Antibody Fv variants against bis(5'-nucleosyl)-tetraphosphatase (symmetrical)

Target, from Syntrophomonadaceae: MSRDYTGGINILRDRQQLIDIIKQRLSPNRWQHSLQVAETALQMAGQYELELEQVYLTALLHDYAKGLSGQELLRLAEENNLIEDEVDREVPDLLHAPVGAFLVKRDLGMKDEEVLIAISRHTLGSTKMSELDKIIYLADMIEPGRDFPGLERLKCLSFRDLDEAMLFGLESTIKYCLDRGRILHPRTIEARNYFLKIIKR

Starting Fv, with heavy and light chains each numbered sequentially: VH: QVQLVQSGAEVKKPGSSVKVSCKASGGSYRDRGLRPSWVRQAPGQGLEWMGGIIPVVGHSNYAQKFQGRVTITADESTSTAYMELSSLRSEDTAVYYCARVGIGFGLDVWGQGTTVTVSS VL: DIQMTQSPSSVSTSVGDRVTITCRASQDISNNLAWYQQKPGKAPKLLIYDAKNLQSGVPSRFSGSGSGTDFTLTISTLQPEDFATYYCQQVRSLPRTFGGGTKVDIK

Modelled complex:
Amino acid sequence: MSRDYTGGINILRDRQQLIDIIKQRLSPNRWQHSLQVAETALQMAGQYELELEQVYLTALLHDYAKGLSGQELLRLAEENNLIEDEVDREVPDLLHAPVGAFLVKRDLGMKDEEVLIAISRHTLGSTKMSELDKIIYLADMIEPGRDFPGLERLKCLSFRDLDEAMLFGLESTIKYCLDRGRILHPRTIEARNYFLKIIKR
Amino acid sequence: QVQLVQSGAEVKKPGSSVKVSCKASGGSYRDRGLRPSWVRQAPGQGLEWMGGIIPVVGHSNYAQKFQGRVTITADESTSTAYMELSSLRSEDTAVYYCARVGIGFGLDVWGQGTTVTVSS
Amino acid sequence: DIQMTQSPSSVSTSVGDRVTITCRASQDISNNLAWYQQKPGKAPKLLIYDAKNLQSGVPSRFSGSGSGTDFTLTISTLQPEDFATYYCQQVRSLPRTFGGGTKVDIK
Repeated sequence: MSRDYTGGINILRDRQQLIDIIKQRLSPNRWQHSLQVAETALQMAGQYELELEQVYLTALLHDYAKGLSGQELLRLAEENNLIEDEVDREVPDLLHAPVGAFLVKRDLGMKDEEVLIAISRHTLGSTKMSELDKIIYLADMIEPGRDFPGLERLKCLSFRDLDEAMLFGLESTIKYCLDRGRILHPRTIEARNYFLKIIKR
Repeated sequence: QVQLVQSGAEVKKPGSSVKVSCKASGGSYRDRGLRPSWVRQAPGQGLEWMGGIIPVVGHSNYAQKFQGRVTITADESTSTAYMELSSLRSEDTAVYYCARVGIGFGLDVWGQGTTVTVSS
Repeated sequence: DIQMTQSPSSVSTSVGDRVTITCRASQDISNNLAWYQQKPGKAPKLLIYDAKNLQSGVPSRFSGSGSGTDFTLTISTLQPEDFATYYCQQVRSLPRTFGGGTKVDIK
């Protein structure tokens, strides 16, 4: 596909216009985060024969709903049947992934379902992750500004083996939740167990 | 491994433009999502970041100082990046480097540099 | 833009000495700092990325430390080939700004 790939977004024929819309929606710090995620994701993706324009676009869009309050996220999720577990109601910030995918489709007319799915999975993981999904999840976890035990190992794994990296990253998230007494979403546990099974094969 | 080879030295008059090329050899811009950056160094001065490009998507970023005068482009088919600086002044006299963004975003491979001299 | 302040601007020193160069960012850049070495007439060479990780082929006498806003490059036992100018660069935000450099000269 051409260098002007927009995922079929009709009202935006120019990639620069799309970038400007995303930039306006995000705070300056979140825009820098999204750029760093995109750059990190492209570095990882070169090894995996992915469509690099798709990777870049997904990374720029992944936090599209991050500026919304928990109350707004919950309202949109309820109105559009995006609630999958009661934990979504208790920790509504986790909804920015599925609500972001919904808004990118509704407001921007995104037609590339692979992009929408990757956005929706970038916080919790899934038992059905594509390579695009894994790369976006991991790039968000290892981009500059992160500091947690094992970050350097996760960076190394992310450039070596996506499945090993996913297992390590999901376990790091679980450990963080346990250490801080935070609610742990069941989807993350299911994803971790899935990756454990395929690594042990 | 990857080497970056730049075009030769140039002497320019004030008000003109210069276009410096940077060709990747021993690899391609698609390898590791190679992202050329441009850095200049005036005589006796430090390093100054000018901008960069992500060639696969054509997205360029520029330091504010050069916004409006610099254009950074890339041609994936030839593995060549370009930096064009317009409305040249004597203060633009410098060595211009291209470099690859590596893991951790450090510039891990550098071209040999292109001397641009702006004089009347 | 994130300002990078490097000190000292120069140091006169001898082979065998321990050399310490500091770099301060105007805002938190986490570990997103690179160190470069440049010899006259040559392109810079990456020494350290992510504040403390040695680039492949860089001697172990070089080390980096720090996070947040304050960073240090240390040369534990200076060698004759280490007389050069050293630069830090923040890589957290665009534009990717450099420090002003530190020239390490023979005493």

All structures and outcomes here are computed predictions, and none reflects a measured affinity.

Variant 1. Light R92Y replaced a CDR-L3 arginine that hydrogen-bonded to the backbone of target P144 and, through its own backbone, to target Q36. The mutation was predicted to be harmful, and the starting Fv remained the working design. The complex could not be modelled reliably. Tyrosine may lack the flexible reach that let arginine donate a hydrogen bond to the target loop.

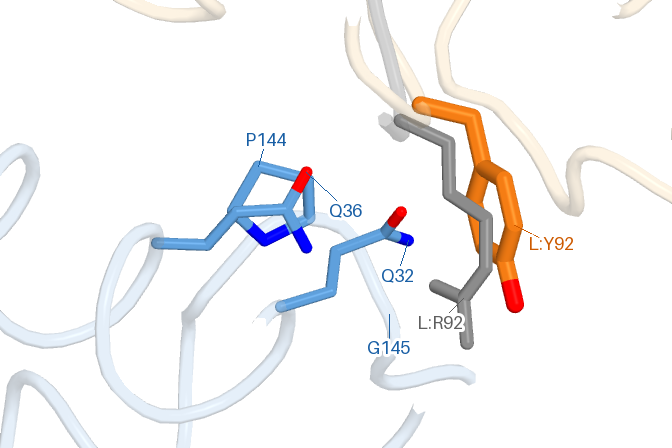
Light R92Y, with the old side chain in gray, the new one in orange and target Q32, Q36, P144 and G145 in blue. Throughout, dashed lines are the polar contacts of just the one model drawn; only those that persist from model to model count as bonds in the text.

Variant 2. Light R92L put an aliphatic side chain in place of the same arginine, which linked target Q36 and P144. The calculation disfavored it, and it was dropped. Again no dependable binding arrangement emerged. Since any of these residues could supply the backbone bond to Q36, the two results suggest that the arginine side chain itself mattered.

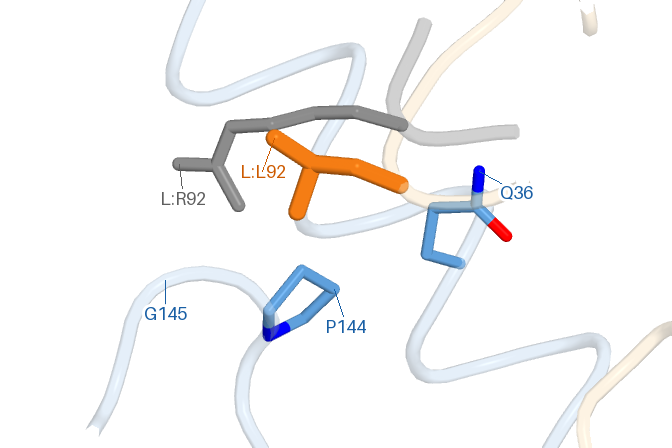
Light R92L with target Q36, P144 and G145.

Variant 3. Heavy V57F enlarged a CDR-H2 valine that rested against target R15, E53 and Y56. The modelled interaction became much stronger, and this variant became the working design. The phenylalanine kept those neighbors and also reached target I19 and L57. Nearby, heavy V56 gained a backbone hydrogen bond to target R15 and contact with target E53, while heavy H59 met target W31. The ring probably filled a hydrophobic recess between helices that valine was too short to occupy.

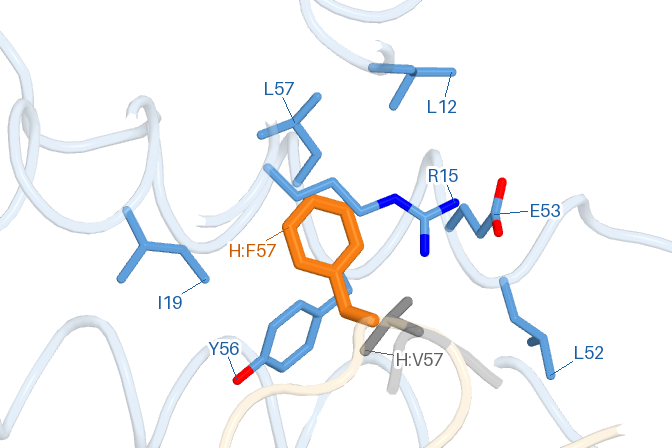
Heavy V57F among target L12, R15, I19, L52, E53, Y56 and L57.

Variant 4. Heavy G33W added a bulky ring in CDR-H1, where glycine had only grazed target L42, G46 and L52. It was predicted to be harmless but no help, and was not kept. The tryptophan found no lasting partner, although heavy R30 gained a hydrogen bond to the backbone of target L50. The added bulk apparently stayed outside the interface.

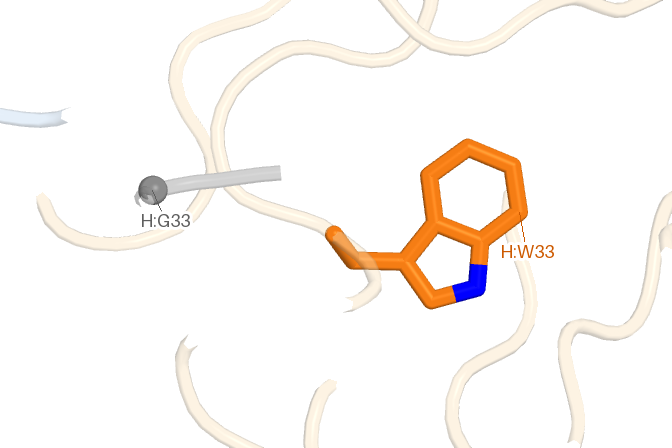
Heavy G33W, with the old binder laid onto the new pose and no target residue close enough to draw.

Variant 5. Heavy F57R exchanged the ring lying among target R15, I19, E53, Y56 and L57 for a positive side chain. The calculation strongly disfavored this, so phenylalanine stayed. No trustworthy placement of the Fv was found. Although target E53 offered a possible salt bridge, a charge was probably a poor fit beside the nonpolar residues and target R15.

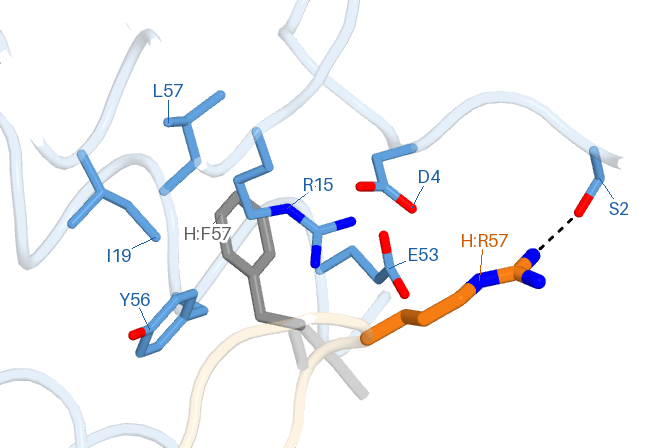
Heavy F57R with target S2, D4, R15, I19, E53, Y56 and L57.

Variant 6. Heavy F105K changed a CDR-H3 phenylalanine in contact with target E39, T40, Q43 and P144. The mutation was predicted to be very harmful and was discarded. The model gave no reliable complex. Despite the nearby glutamate, this site seemed to need a broad nonpolar surface between the target helix and loop, which lysine could not provide.

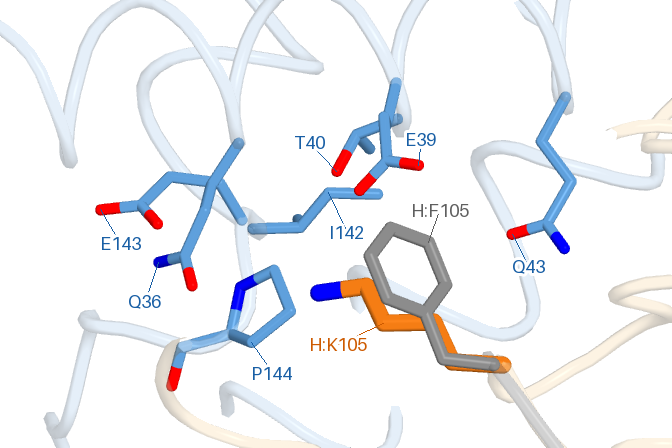
Heavy F105K laid onto the earlier design's pose, with target Q36, E39, T40, Q43, I142, E143 and P144.

Variant 7. Heavy I54L shifted the branch point of a CDR-H2 side chain that touched target E39, L42 and Y56. The modelled interaction got much weaker, and the working design was unchanged. Leucine kept E39 and Y56 but lost L42. Heavy H59 also lost its hydrogen bond and packing with target Y56, and heavy F105 lost target Q43, while light N32 gained a hydrogen bond to the target P144 backbone. Leucine's different shape may have unsettled the neighboring side chains.

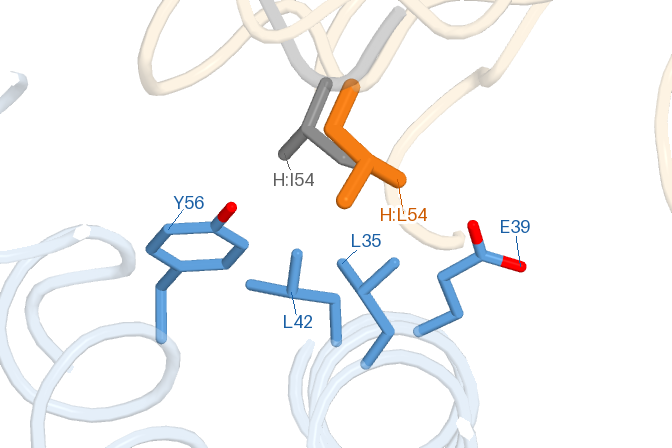
Heavy I54L with target L35, E39, L42 and Y56.

Variant 8. Heavy R35H, heavy F57N and light D50L were made together. Heavy R35 had leaned on target E39, heavy F57 had occupied the recess by target I19 and Y56, and light D50 had formed a salt bridge with target K155. The combination was strongly disfavored by the calculation and was set aside. Its binding geometry was too uncertain to interpret. Losing the ring and the salt bridge could each have been costly, but no single mutation could be blamed.

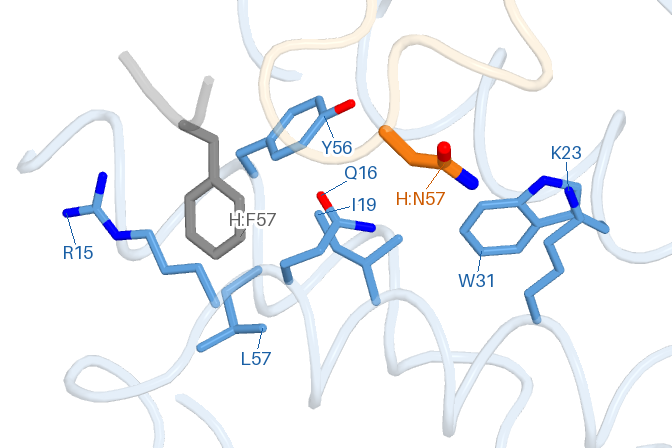
Heavy F57N laid onto the earlier design's pose, with target R15, Q16, I19, K23, W31, Y56 and L57.

Variant 9. Heavy F57W tried a larger aromatic where phenylalanine met target R15, I19, E53, Y56 and L57. The modelled interaction stayed about level, and phenylalanine was retained. Tryptophan traded target I19 for L18 and hydrogen-bonded to the target E53 backbone. Elsewhere, small packing gains came with the loss of heavy H59 packing against target Y56 and of the light R96 hydrogen bond to target Q36. The recess appeared to accept either ring, with no net reward for extra size.

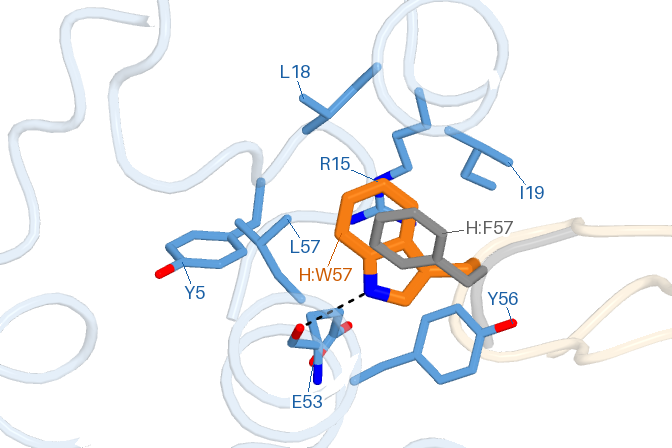
Heavy F57W with target Y5, R15, L18, I19, E53, Y56 and L57.

Variant 10. Heavy I54V, heavy P55F and light D28H were combined. Heavy I54 had touched target E39, L42 and Y56, heavy P55 had no persistent partner, and light D28 in CDR-L1 had sat near the like charge of target D147. The calculation favored the set, and all three mutations entered the working design. Light H28 hydrogen-bonded to D147, heavy V54 kept E39 and Y56, and heavy F55 stayed free of steady contact. Heavy R30 also bonded to the target L50 backbone. Replacing repulsion with a hydrogen bond was a plausible source of the gain, but no mutation was isolated. Valine lost L42 just as leucine had, so its tolerance may reflect the beta branching it shares with isoleucine.

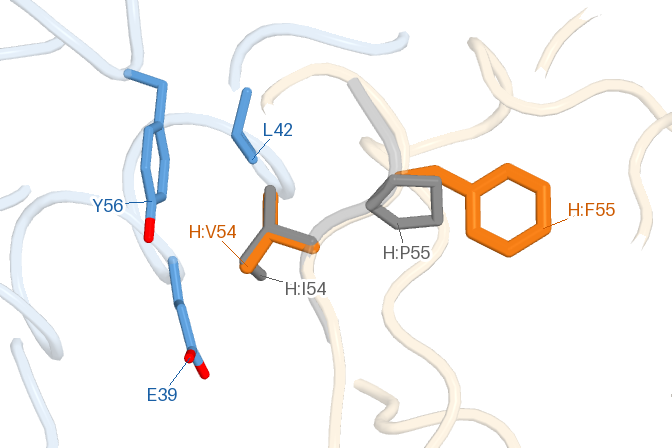
Heavy I54V and P55F with target E39, L42 and Y56.

Variant 11. Heavy R35F removed a CDR-H1 arginine that both lay against target E39 and formed a salt bridge with it. The calculation was indifferent, and arginine stayed. Phenylalanine contacted target E39, L42 and Q43, and light S93 gained contact with target Q32. Wider packing may have offset the lost charge pair.

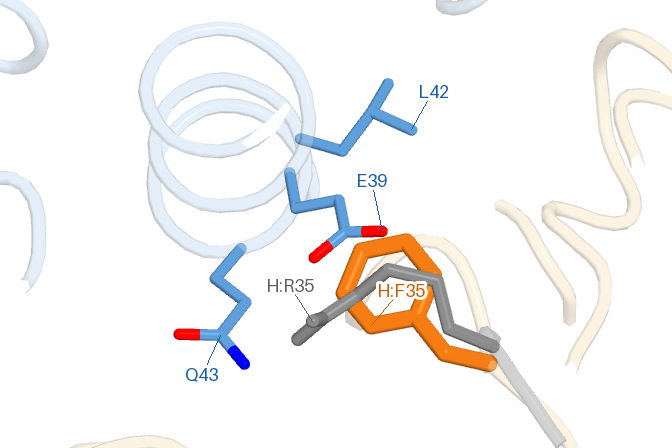
Heavy R35F with target E39, L42 and Q43.

Variant 12. Heavy I103E placed an acid in CDR-H3, where isoleucine touched target Q43 and F159. Predicted to be harmless, though without benefit, it was not carried forward. Glutamate lost F159 and only brushed Q43. The position was perhaps exposed enough to leave a charge in solvent.

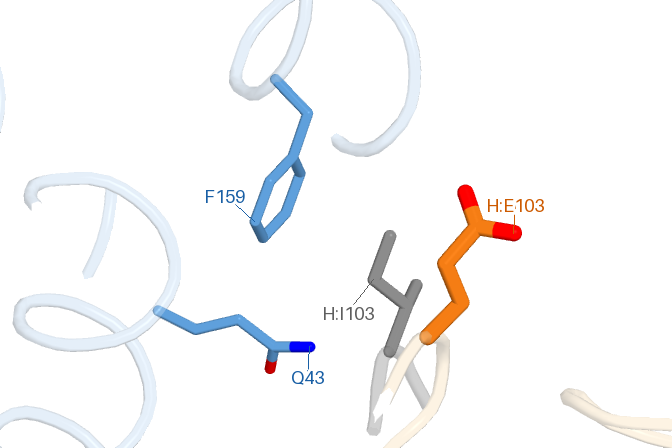
Heavy I103E with target Q43 and F159.

Variant 13. Heavy R32S shortened a CDR-H1 side chain in faint contact with target L42, Q43, G46 and Q47. There was no appreciable change in the modelled interaction, and the working design stood. Serine still skimmed L42, Q43 and G46, while heavy R30 lost its contacts with target L50 and L52. This stretch of the loop probably contributed little.

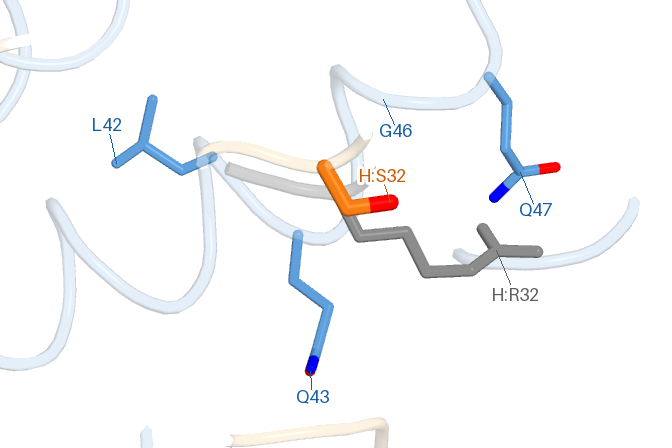
Heavy R32S with target L42, Q43, G46 and Q47.

Variant 14. Heavy I103L swapped the isoleucine beside target Q43 and F159 for its isomer. The mutation was predicted to be helpful and joined the working design. Leucine kept F159 and lost Q43, so the contacts did not explain the gain. Since glutamate had also been tolerated, a subtle effect on loop shape was as plausible as better hydrophobic packing.

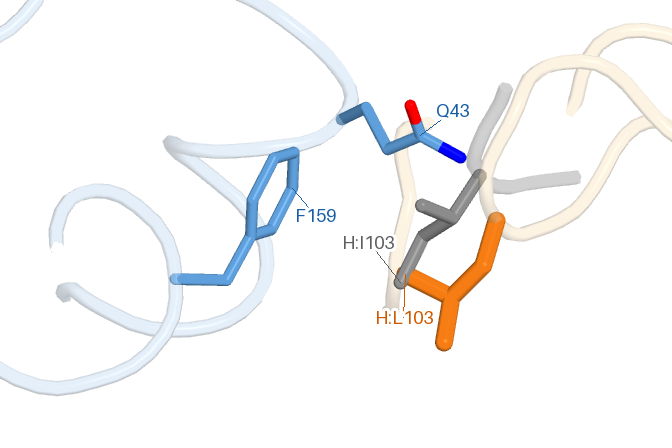
Heavy I103L with target Q43 and F159.

Variant 15. Light S30A removed the hydroxyl from a CDR-L1 serine lying against target D147. The calculation showed no real preference, and serine was kept. Alanine made the same contact, suggesting that the hydroxyl was dispensable.

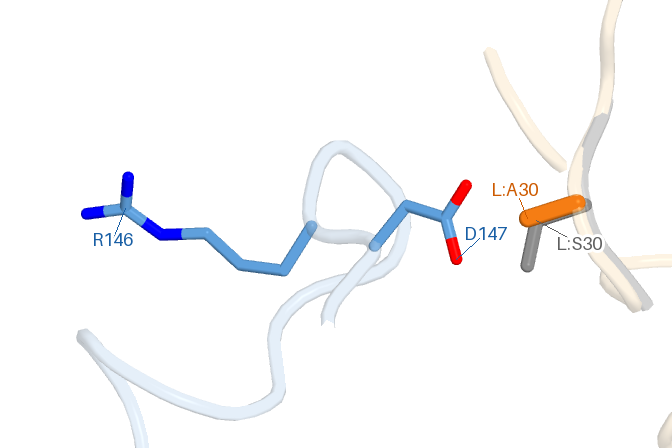
Light S30A with target R146 and D147.

Variant 16. Light R96H replaced a CDR-L3 arginine that hydrogen-bonded to target Q36. The modelled interaction weakened sharply, and the mutation was rejected. Histidine held no steady contact, and light L94 lost its backbone hydrogen bond to target Q32, though heavy F105 regained target Q43. Histidine was probably too short to reach the helix. Because variant 9 lost the Q36 bond without penalty, the loosening of CDR-L3 or the loss of positive charge near target E39 may have mattered more.

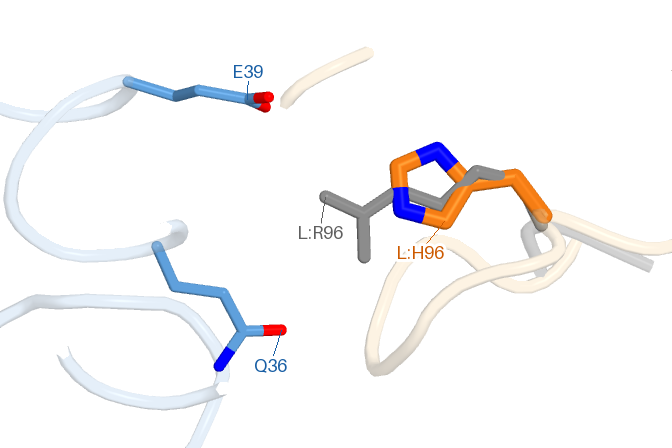
Light R96H with target Q36 and E39.

The best design overall was variant 14, carrying heavy I54V, P55F, V57F and I103L with light D28H. Its interface was confidently modelled, and its predicted interaction was much stronger than that of the starting Fv.

Final Fv: VH: QVQLVQSGAEVKKPGSSVKVSCKASGGSYRDRGLRPSWVRQAPGQGLEWMGGIVFVFGHSNYAQKFQGRVTITADESTSTAYMELSSLRSEDTAVYYCARVGLGFGLDVWGQGTTVTVSS VL: DIQMTQSPSSVSTSVGDRVTITCRASQHISNNLAWYQQKPGKAPKLLIYDAKNLQSGVPSRFSGSGSGTDFTLTISTLQPEDFATYYCQQVRSLPRTFGGGTKVDIK

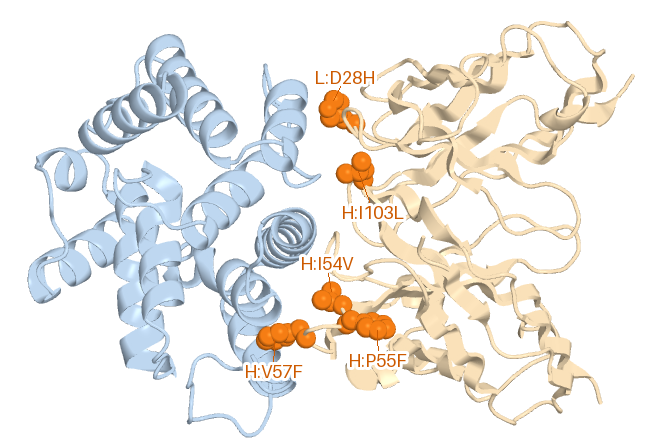
The final complex, with the target in pale blue, the binder in pale orange and side chains that differ from the start as orange spheres.

For this target, the predictions favored an aromatic at heavy 57, filling the recess formed by target R15, I19, Y56 and L57, and phenylalanine at heavy 105 between target E39 and P144. They also favored arginines at light 92 and 96, holding CDR-L3 against target Q36 and the P144 loop, and leucine at heavy 103 beside target F159. A beta-branched residue appeared to suit heavy 54. More tentatively, they supported a hydrogen-bonding residue in place of an acid at light 28, facing target D147, and keeping light D50 opposite target K155, although both were changed only in combinations. Heavy 32, 33 and 35 and light 30 tolerated the substitutions tried. The changes to avoid, by these predictions, were positive charges at heavy 57 or 105, leucine at heavy 54, and replacement of either CDR-L3 arginine.